# Reading a Nanobody Interface, One Substitution at a Time

The target is a cupin type-2 domain-containing protein from an unclassified Candidatus Rokubacteria. The binder is a nanobody. Structures and outcomes alike in this tutorial are computed by models; nothing here has been measured in a laboratory.

Target sequence: MKGVDIKVMSTIELAPDMPGHQLRIRTITFEPGGKVGVHSHKDRPAFAYIREGMLTELRDGGYVKQYKPGDVLTESRDVTHSAENRGKSKLVIVGVDVIKKP

Starting nanobody: QVQLQESGGGLVQAGSSLRLACAATGSSISGMAVGWYRQAPGKQRGMVAIIAYEGGTMYADSVKGRFTISRDNAKNTVYLQMNSLKPEDTATYYCHAEKSDPNIIYEEDEDYWGQGTQVTVSS

Residues are numbered sequentially along each chain. In the starting pose, two binder loops do most of the work. In CDR2, Ile50, Ala52 and Met58 gather around target Val38, while the side chain of Glu54 hydrogen-bonds to the backbone of target Ser40. The backbone of Tyr59 pairs with target Asp60 and Gly61, and nearby framework Lys64 forms a salt bridge with Asp60. In CDR3, Ser100 and Pro102 sit near target Gly37 and His39, Asn103 hydrogen-bonds to target Arg24, and Asp109 rests against target Met1 and Lys2.

This design is the first template. Each step makes two substitutions in the current template, and a variant replaces it only if it is predicted to bind better.

## Step 1: Glu54 to Trp, Asp109 to Tyr

If Glu54 became Trp in CDR2 and Asp109 became Tyr in CDR3, would you call the result a stronger or weaker binder? Weaker, by a large predicted margin, so the template stays. Glu54 had its hydrogen bond to the Ser40 backbone and contact with target His39; Asp109 touched target Met1 and Lys2. The model finds no reliable placement for the variant. Bulky Trp may suit Glu54's polar spot poorly, but the pair is not separated here.

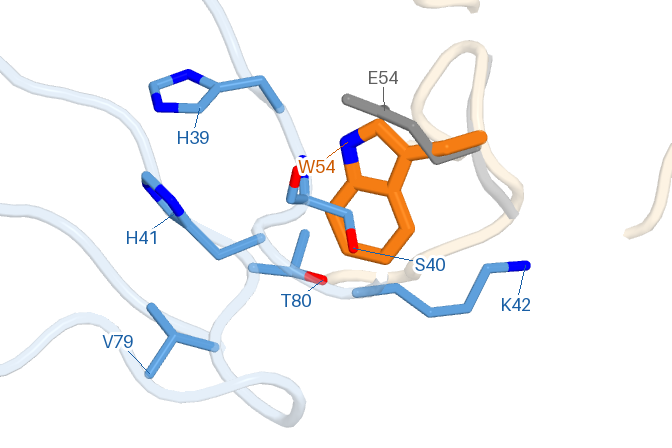
Glu54 to Trp laid onto the earlier design's pose, near target His39 and Ser40, with the old side chain gray, the new one orange and the target's residues blue. Dashes in these pictures mark polar contacts in a single prediction; the text counts only contacts that most of the models share.

## Step 2: Glu54 to Tyr, Pro102 to Ser

Up, down or flat: how do Glu54 to Tyr and Pro102 to Ser affect binding? Down, the prediction says, and the template is kept. Tyr54 still touches target Ser40 but loses the hydrogen bond to its backbone and the contact with His39. In CDR3, Ser102 keeps its backbone hydrogen bond to target Arg26 and swaps contact with His39 and Arg44 for a hydrogen bond to Arg44. The lost polar link at position 54 is a likely contributor.

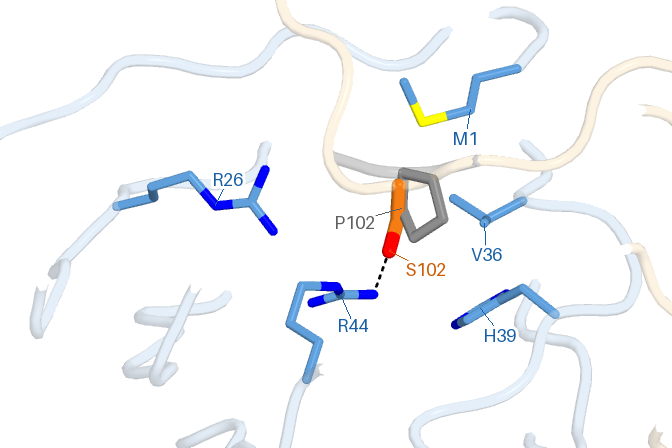
Pro102 to Ser, with target Arg26, His39 and Arg44 nearby.

## Step 3: Pro102 to His, Asp109 to Tyr

Would Pro102 to His and Asp109 to Tyr hurt how this binder sticks to the target? No, they are predicted to help, and both enter the template. His102 keeps the backbone hydrogen bond to target Arg26, touches Val36 and His39, and adds a hydrogen bond to His39. Tyr109 meets the same Met1 and Lys2 that Asp109 did. An aromatic ring may suit Met1 better than a small charged group, though the two gains cannot be told apart.

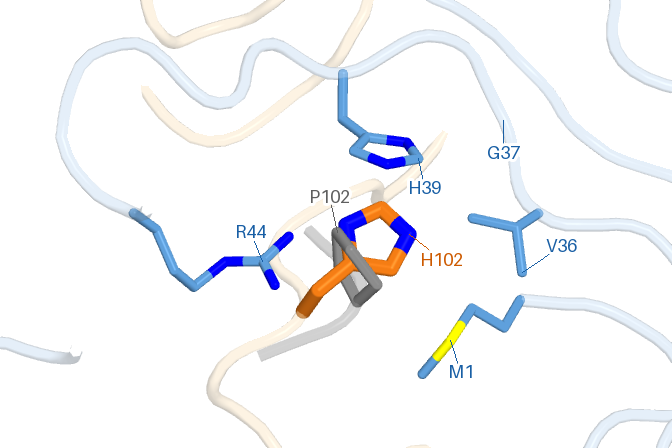
Pro102 to His, with target Val36, His39 and Arg44 nearby.

## Step 4: Met58 to Thr, His102 to Gln

Could Met58 to Thr in CDR2 and His102 to Gln in CDR3 boost the binder's affinity? No, they are expected to reduce it greatly, and the template holds. Met58 now reaches target Val38, Leu58, Arg59, Asp60 and His81, while His102 contacts Val36 and His39. The variant has no dependable pose, so its new contacts cannot be read. Thr is shorter and more polar than Met, which plausibly leaves this broad contact poorly filled.

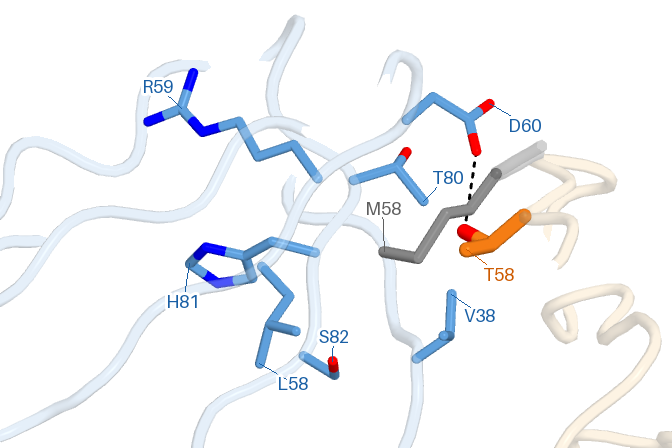
Met58 to Thr, with target Val38, Leu58, Asp60 and His81 among the residues shown.

## Step 5: Gly56 to Ala, Asn103 to Asp

If Gly56 became Ala and Asn103 became Asp, would the binder be stronger or weaker? Much weaker, by prediction, and the template is unchanged. Gly56, in CDR2, only grazes target Ser40 and Thr80; Asn103, in CDR3, hydrogen-bonds to target Arg24. A negative charge beside an arginine might look attractive, yet the model cannot settle on a pose. The contacts do not explain why.

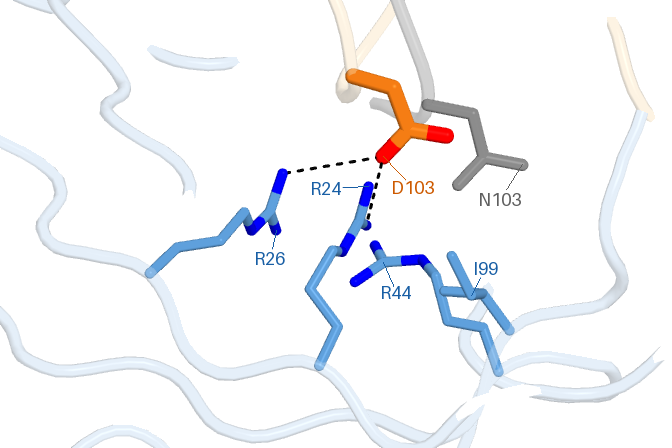
Asn103 to Asp, with target Arg24, Arg26 and Arg44 nearby.

## Step 6: Met58 to Val, His102 to Ser

Up, down or flat for Met58 to Val with His102 to Ser? Down, and far down in the model's ranking; the template stays. Val58 keeps target Val38 and Asp60 and meets Thr80, but loses Leu58, Arg59 and His81. Ser102 retains the backbone hydrogen bond to Arg26 and gains one to Arg44, giving up Val36 and His39. Two smaller side chains probably cover less of the target.

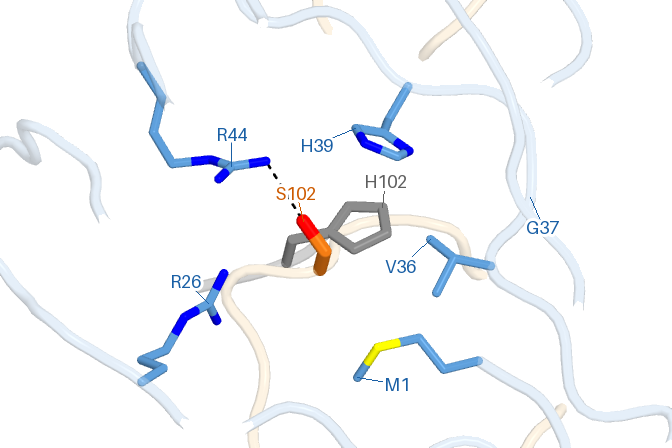
His102 to Ser, with target Arg26, Val36, His39 and Arg44 nearby.

## Step 7: Tyr59 to Leu, Lys99 to Asn

Would Tyr59 to Leu in CDR2 and Lys99 to Asn in CDR3 hurt binding? No, they should help, according to the prediction, and both are carried forward. Leu59 makes the same backbone hydrogen bonds to target Asp60 and Gly61 as Tyr59 did, which fits a position working through its backbone. Residue 99 lies at the edge of target Met1 before and after. The listed contacts do not account for the gain.

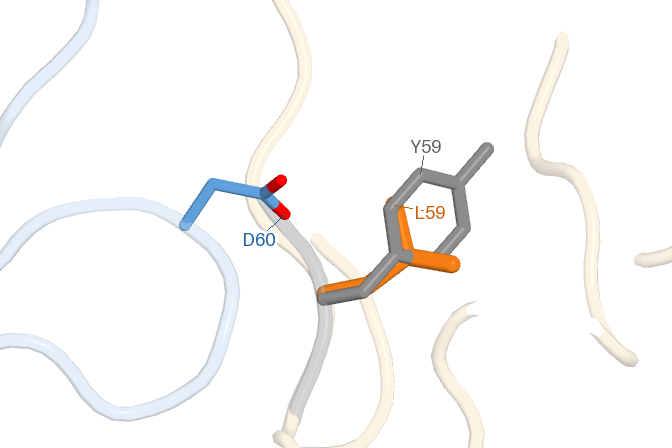
Tyr59 to Leu, beside target Asp60.

## Step 8: Ile50 to Trp, Ala52 to Met

Could Ile50 to Trp and Ala52 to Met, both in CDR2, boost affinity? No, a large loss is predicted, and the template remains. Ile50 touches target Val38, and Ala52 touches Val38 and His39. The variant yields no trustworthy pose. Both new side chains are much larger, so crowding around Val38 is a reasonable inference, with the blame unassigned between them.

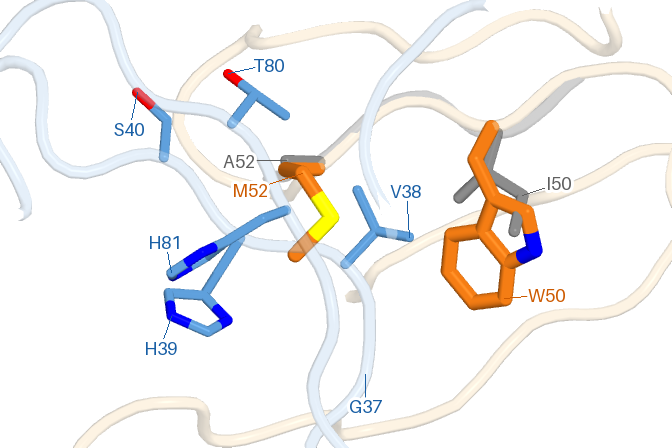
Ile50 to Trp and Ala52 to Met laid onto the earlier design's pose, near target Val38 and His39.

## Step 9: Gly56 to Leu, Tyr109 to Gln

If Gly56 became Leu and Tyr109 became Gln, would the binder be stronger or weaker? Far weaker, the model predicts, and the template is kept. Gly56 has only fleeting contact with target Ser40 and Thr80, whereas Tyr109 lies against Met1 and Lys2. With no reliable pose, the new contacts are unknown. Added bulk at 56 and a lost aromatic ring at 109 are both possible causes.

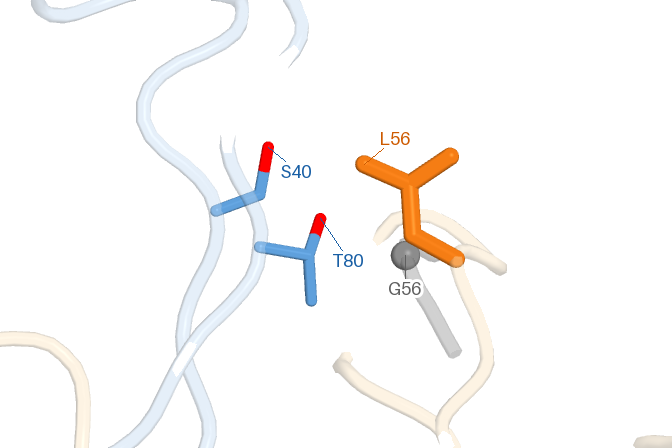
Gly56 to Leu, near target Ser40 and Thr80.

## Step 10: Ile50 to Val, Glu98 to Gln

Up, down or flat for Ile50 to Val in CDR2 with Glu98 to Gln in CDR3? Down, by prediction, so the template stands. Val50 still touches target Val38, and residue 98 remains at the margin of Gly37 and Val38. Elsewhere, Met58 loses its contact with His81. Val is slightly smaller than Ile and may fill the space less well, but Gln98 could also contribute.

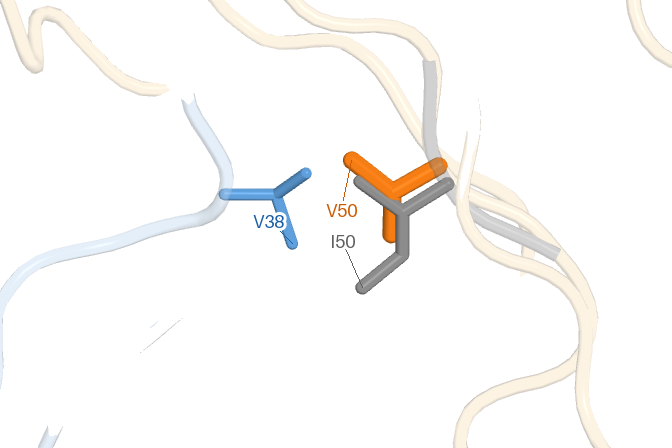
Ile50 to Val, beside target Val38.

## Step 11: Leu59 to Pro, Ser100 to Arg

Would Leu59 to Pro in CDR2 and Ser100 to Arg in CDR3 hurt binding? Yes, severely, in the model's view, and neither is adopted. Leu59 holds target Asp60 and Gly61 through backbone hydrogen bonds; Ser100 lightly meets Val38 and His39. The variant's pose is unreliable. Proline lacks the backbone N–H that other residues can offer, so it is a plausible culprit, though the larger, charged Arg100 may matter too.

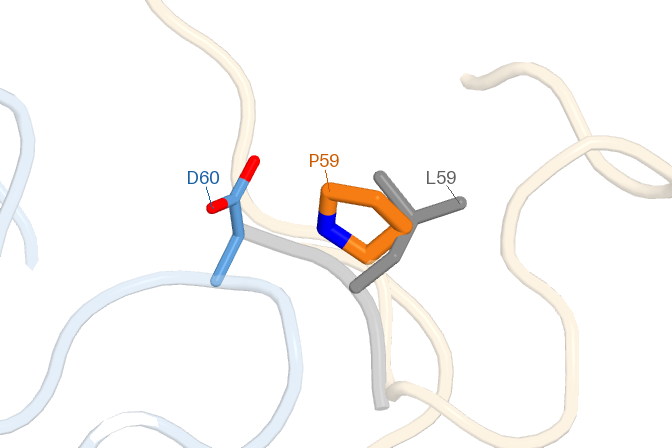
Leu59 to Pro, beside target Asp60.

## Step 12: Met58 to Leu, His102 to Ile

Could Met58 to Leu and His102 to Ile boost affinity? No, they are predicted to lower it, and the template is unchanged. Leu58 keeps target Val38, Arg59 and Asp60 but loses Leu58 and His81 on the target. Ile102 touches Met1, Val36, His39 and Arg44 and has a backbone hydrogen bond to Arg26, yet loses the hydrogen bond to His39. Met58's lost reach may outweigh the contacts gained at 102.

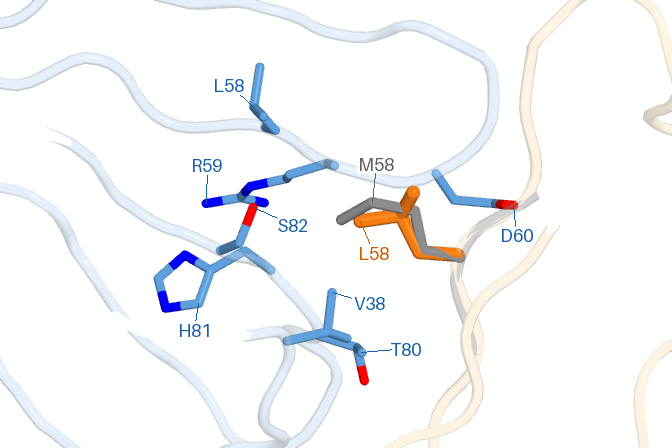
Met58 to Leu, with target Val38, Leu58, Arg59 and His81 among the residues shown.

## Step 13: Glu54 to Gln, Thr57 to Arg

If Glu54 became Gln and Thr57 became Arg, both in CDR2, would the binder be stronger or weaker? Neither; it is predicted to be comparable, and the template stays. Gln54 preserves the side-chain hydrogen bond to the Ser40 backbone, suggesting that polarity matters more here than charge. Residue 57 stays on the fringe of target Asp60 and Thr80. New CDR3 contacts, including a salt bridge from Asp101 to target Arg44, bring no clear predicted gain.

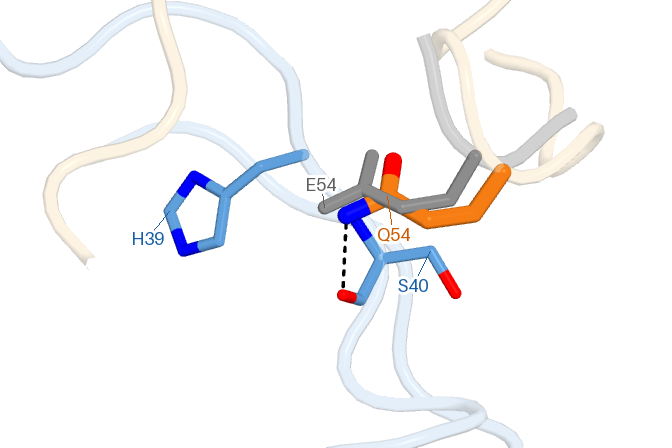
Glu54 to Gln, near target His39 and Ser40.

## Step 14: Ala52 to Ser, His102 to Pro

Up, down or flat for Ala52 to Ser with His102 to Pro? Up, the model predicts, and both join the template. Ser52 keeps contact with target Val38 and His39 while staying small. Pro102, the residue found in the starting design, has its backbone hydrogen bond to Arg26 and touches Val36 and His39, without His102's hydrogen bond to His39. Asn99 also gains a backbone pairing with Met1, and Asn103 contacts Arg44. Which substitution deserves credit is unresolved.

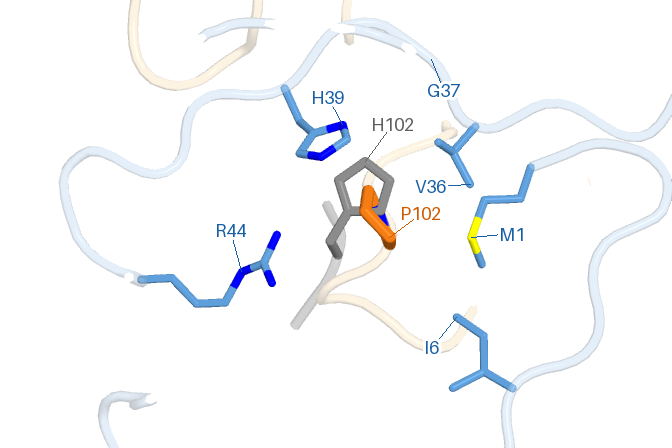
His102 to Pro, with target Val36, His39 and Arg44 among the residues shown.

## Step 15: Thr57 to Asn, Asn103 to Val

Would Thr57 to Asn in CDR2 and Asn103 to Val in CDR3 hurt binding? Yes, they are predicted to, and the template holds. Asn57 keeps only slight contact with target Asp60 and Thr80. Val103 still touches Arg44 but loses the hydrogen bond to Arg24, which a hydrocarbon side chain cannot make. That loss is the likelier reason, even though Ile105 gains contact with target Ile6.

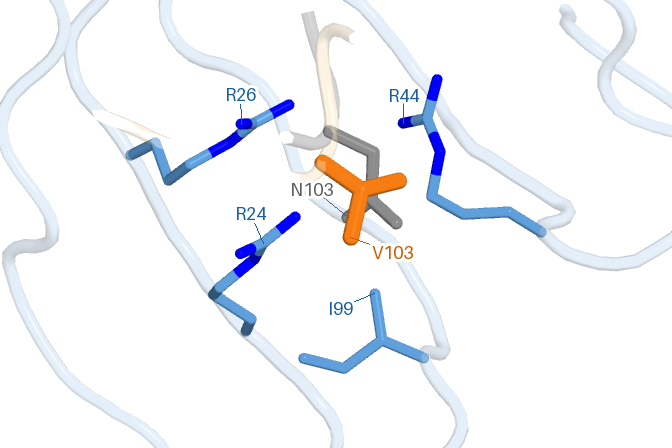
Asn103 to Val, with target Arg24, Arg26 and Arg44 nearby.

## Step 16: Met58 to Leu, Tyr109 to Asp

Could Met58 to Leu and Tyr109 to Asp boost affinity? No, a drop is expected, and the template remains. Leu58 trades target His81 for Thr80 and keeps its other contacts. Asp109 holds on to Lys2 but loses Met1, consistent with a small charged group suiting that methionine poorly. Asn99's backbone pairing with Met1 disappears as well. Some contacts appear elsewhere, but they do not rescue the prediction.

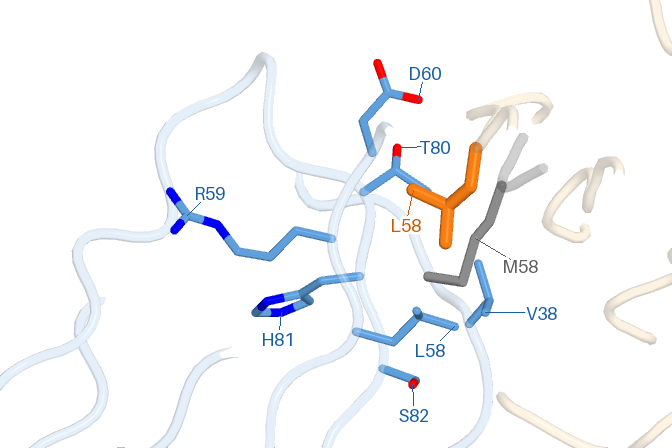
Met58 to Leu, with target Val38, Leu58, Thr80 and His81 among the residues shown.

## Step 17: Ile50 to Thr, Met58 to Ile

If Ile50 became Thr and Met58 became Ile, would the binder be stronger or weaker? Weaker, by prediction, and neither is kept. Thr50 still touches target Val38, but it is more polar than Ile. Ile58 keeps Val38, Arg59, Asp60 and His81 and adds Thr80, while losing target Leu58. A poorer greasy match at both positions is plausible, with their shares unknown.

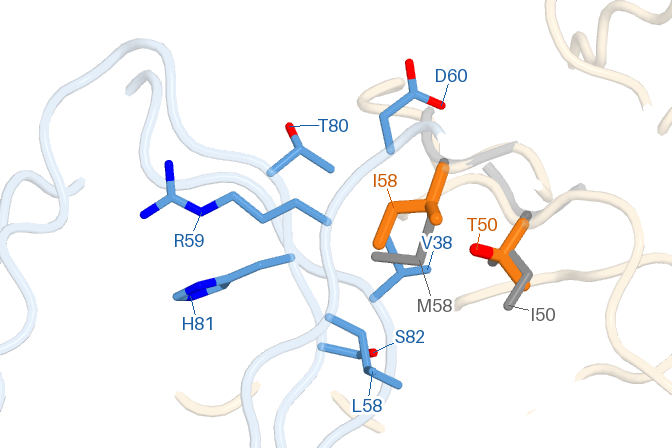
Ile50 to Thr and Met58 to Ile, with target Val38, Leu58, Thr80 and His81 among the residues shown.

## The design that emerges

The overall best is the template from Step 14, predicted to bind far better than the starting design. It differs from the start by Ser52, Leu59, Asn99 and Tyr109; position 102 is proline again.

Final nanobody: QVQLQESGGGLVQAGSSLRLACAATGSSISGMAVGWYRQAPGKQRGMVAIISYEGGTMLADSVKGRFTISRDNAKNTVYLQMNSLKPEDTATYYCHAENSDPNIIYEEYEDYWGQGTQVTVSS

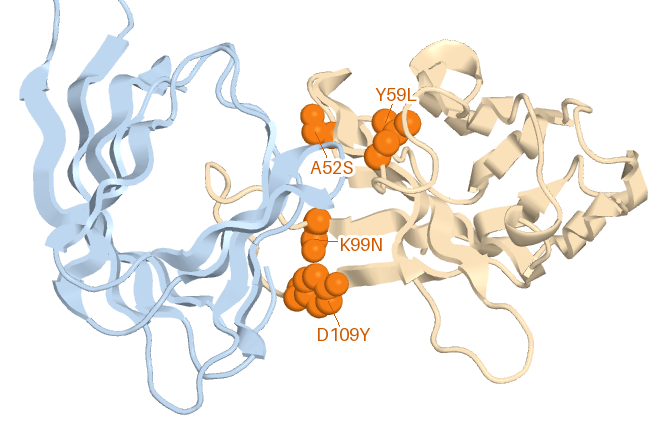
The whole final complex, with the target pale blue, the binder pale orange, and the side chains that differ from the start as orange spheres.

## What this target wants from a binder

The predictions favor a snug, greasy CDR2 centered on target Val38. Ile at 50 and Met at 58 outrank every replacement tried, though always in paired changes. Position 52 favors a small residue such as Ser. Position 54 favors a polar side chain that can reach the Ser40 backbone: Glu and Gln look equivalent, while Trp and Tyr do worse in their pairs. Position 59 works through its backbone, so Leu is acceptable and Pro looks risky. Gly56 is best left alone, although neither test isolates it. Lys64, never varied, offers a positive charge to target Asp60.

In CDR3, Asn103 is favored for its hydrogen bond to Arg24; neither Asp nor Val improves on it. Tyr109 appears to suit Met1 and Lys2 better than Asp or Gln, again with partners clouding the test. Position 102 is subtler: Pro and His each appear in improved designs, while Ser, Gln and Ile appear only in poorer ones. The main things to avoid are bulk around Val38, shortened or reshaped side chains at 58, and the loss of polar links to Ser40 and Arg24.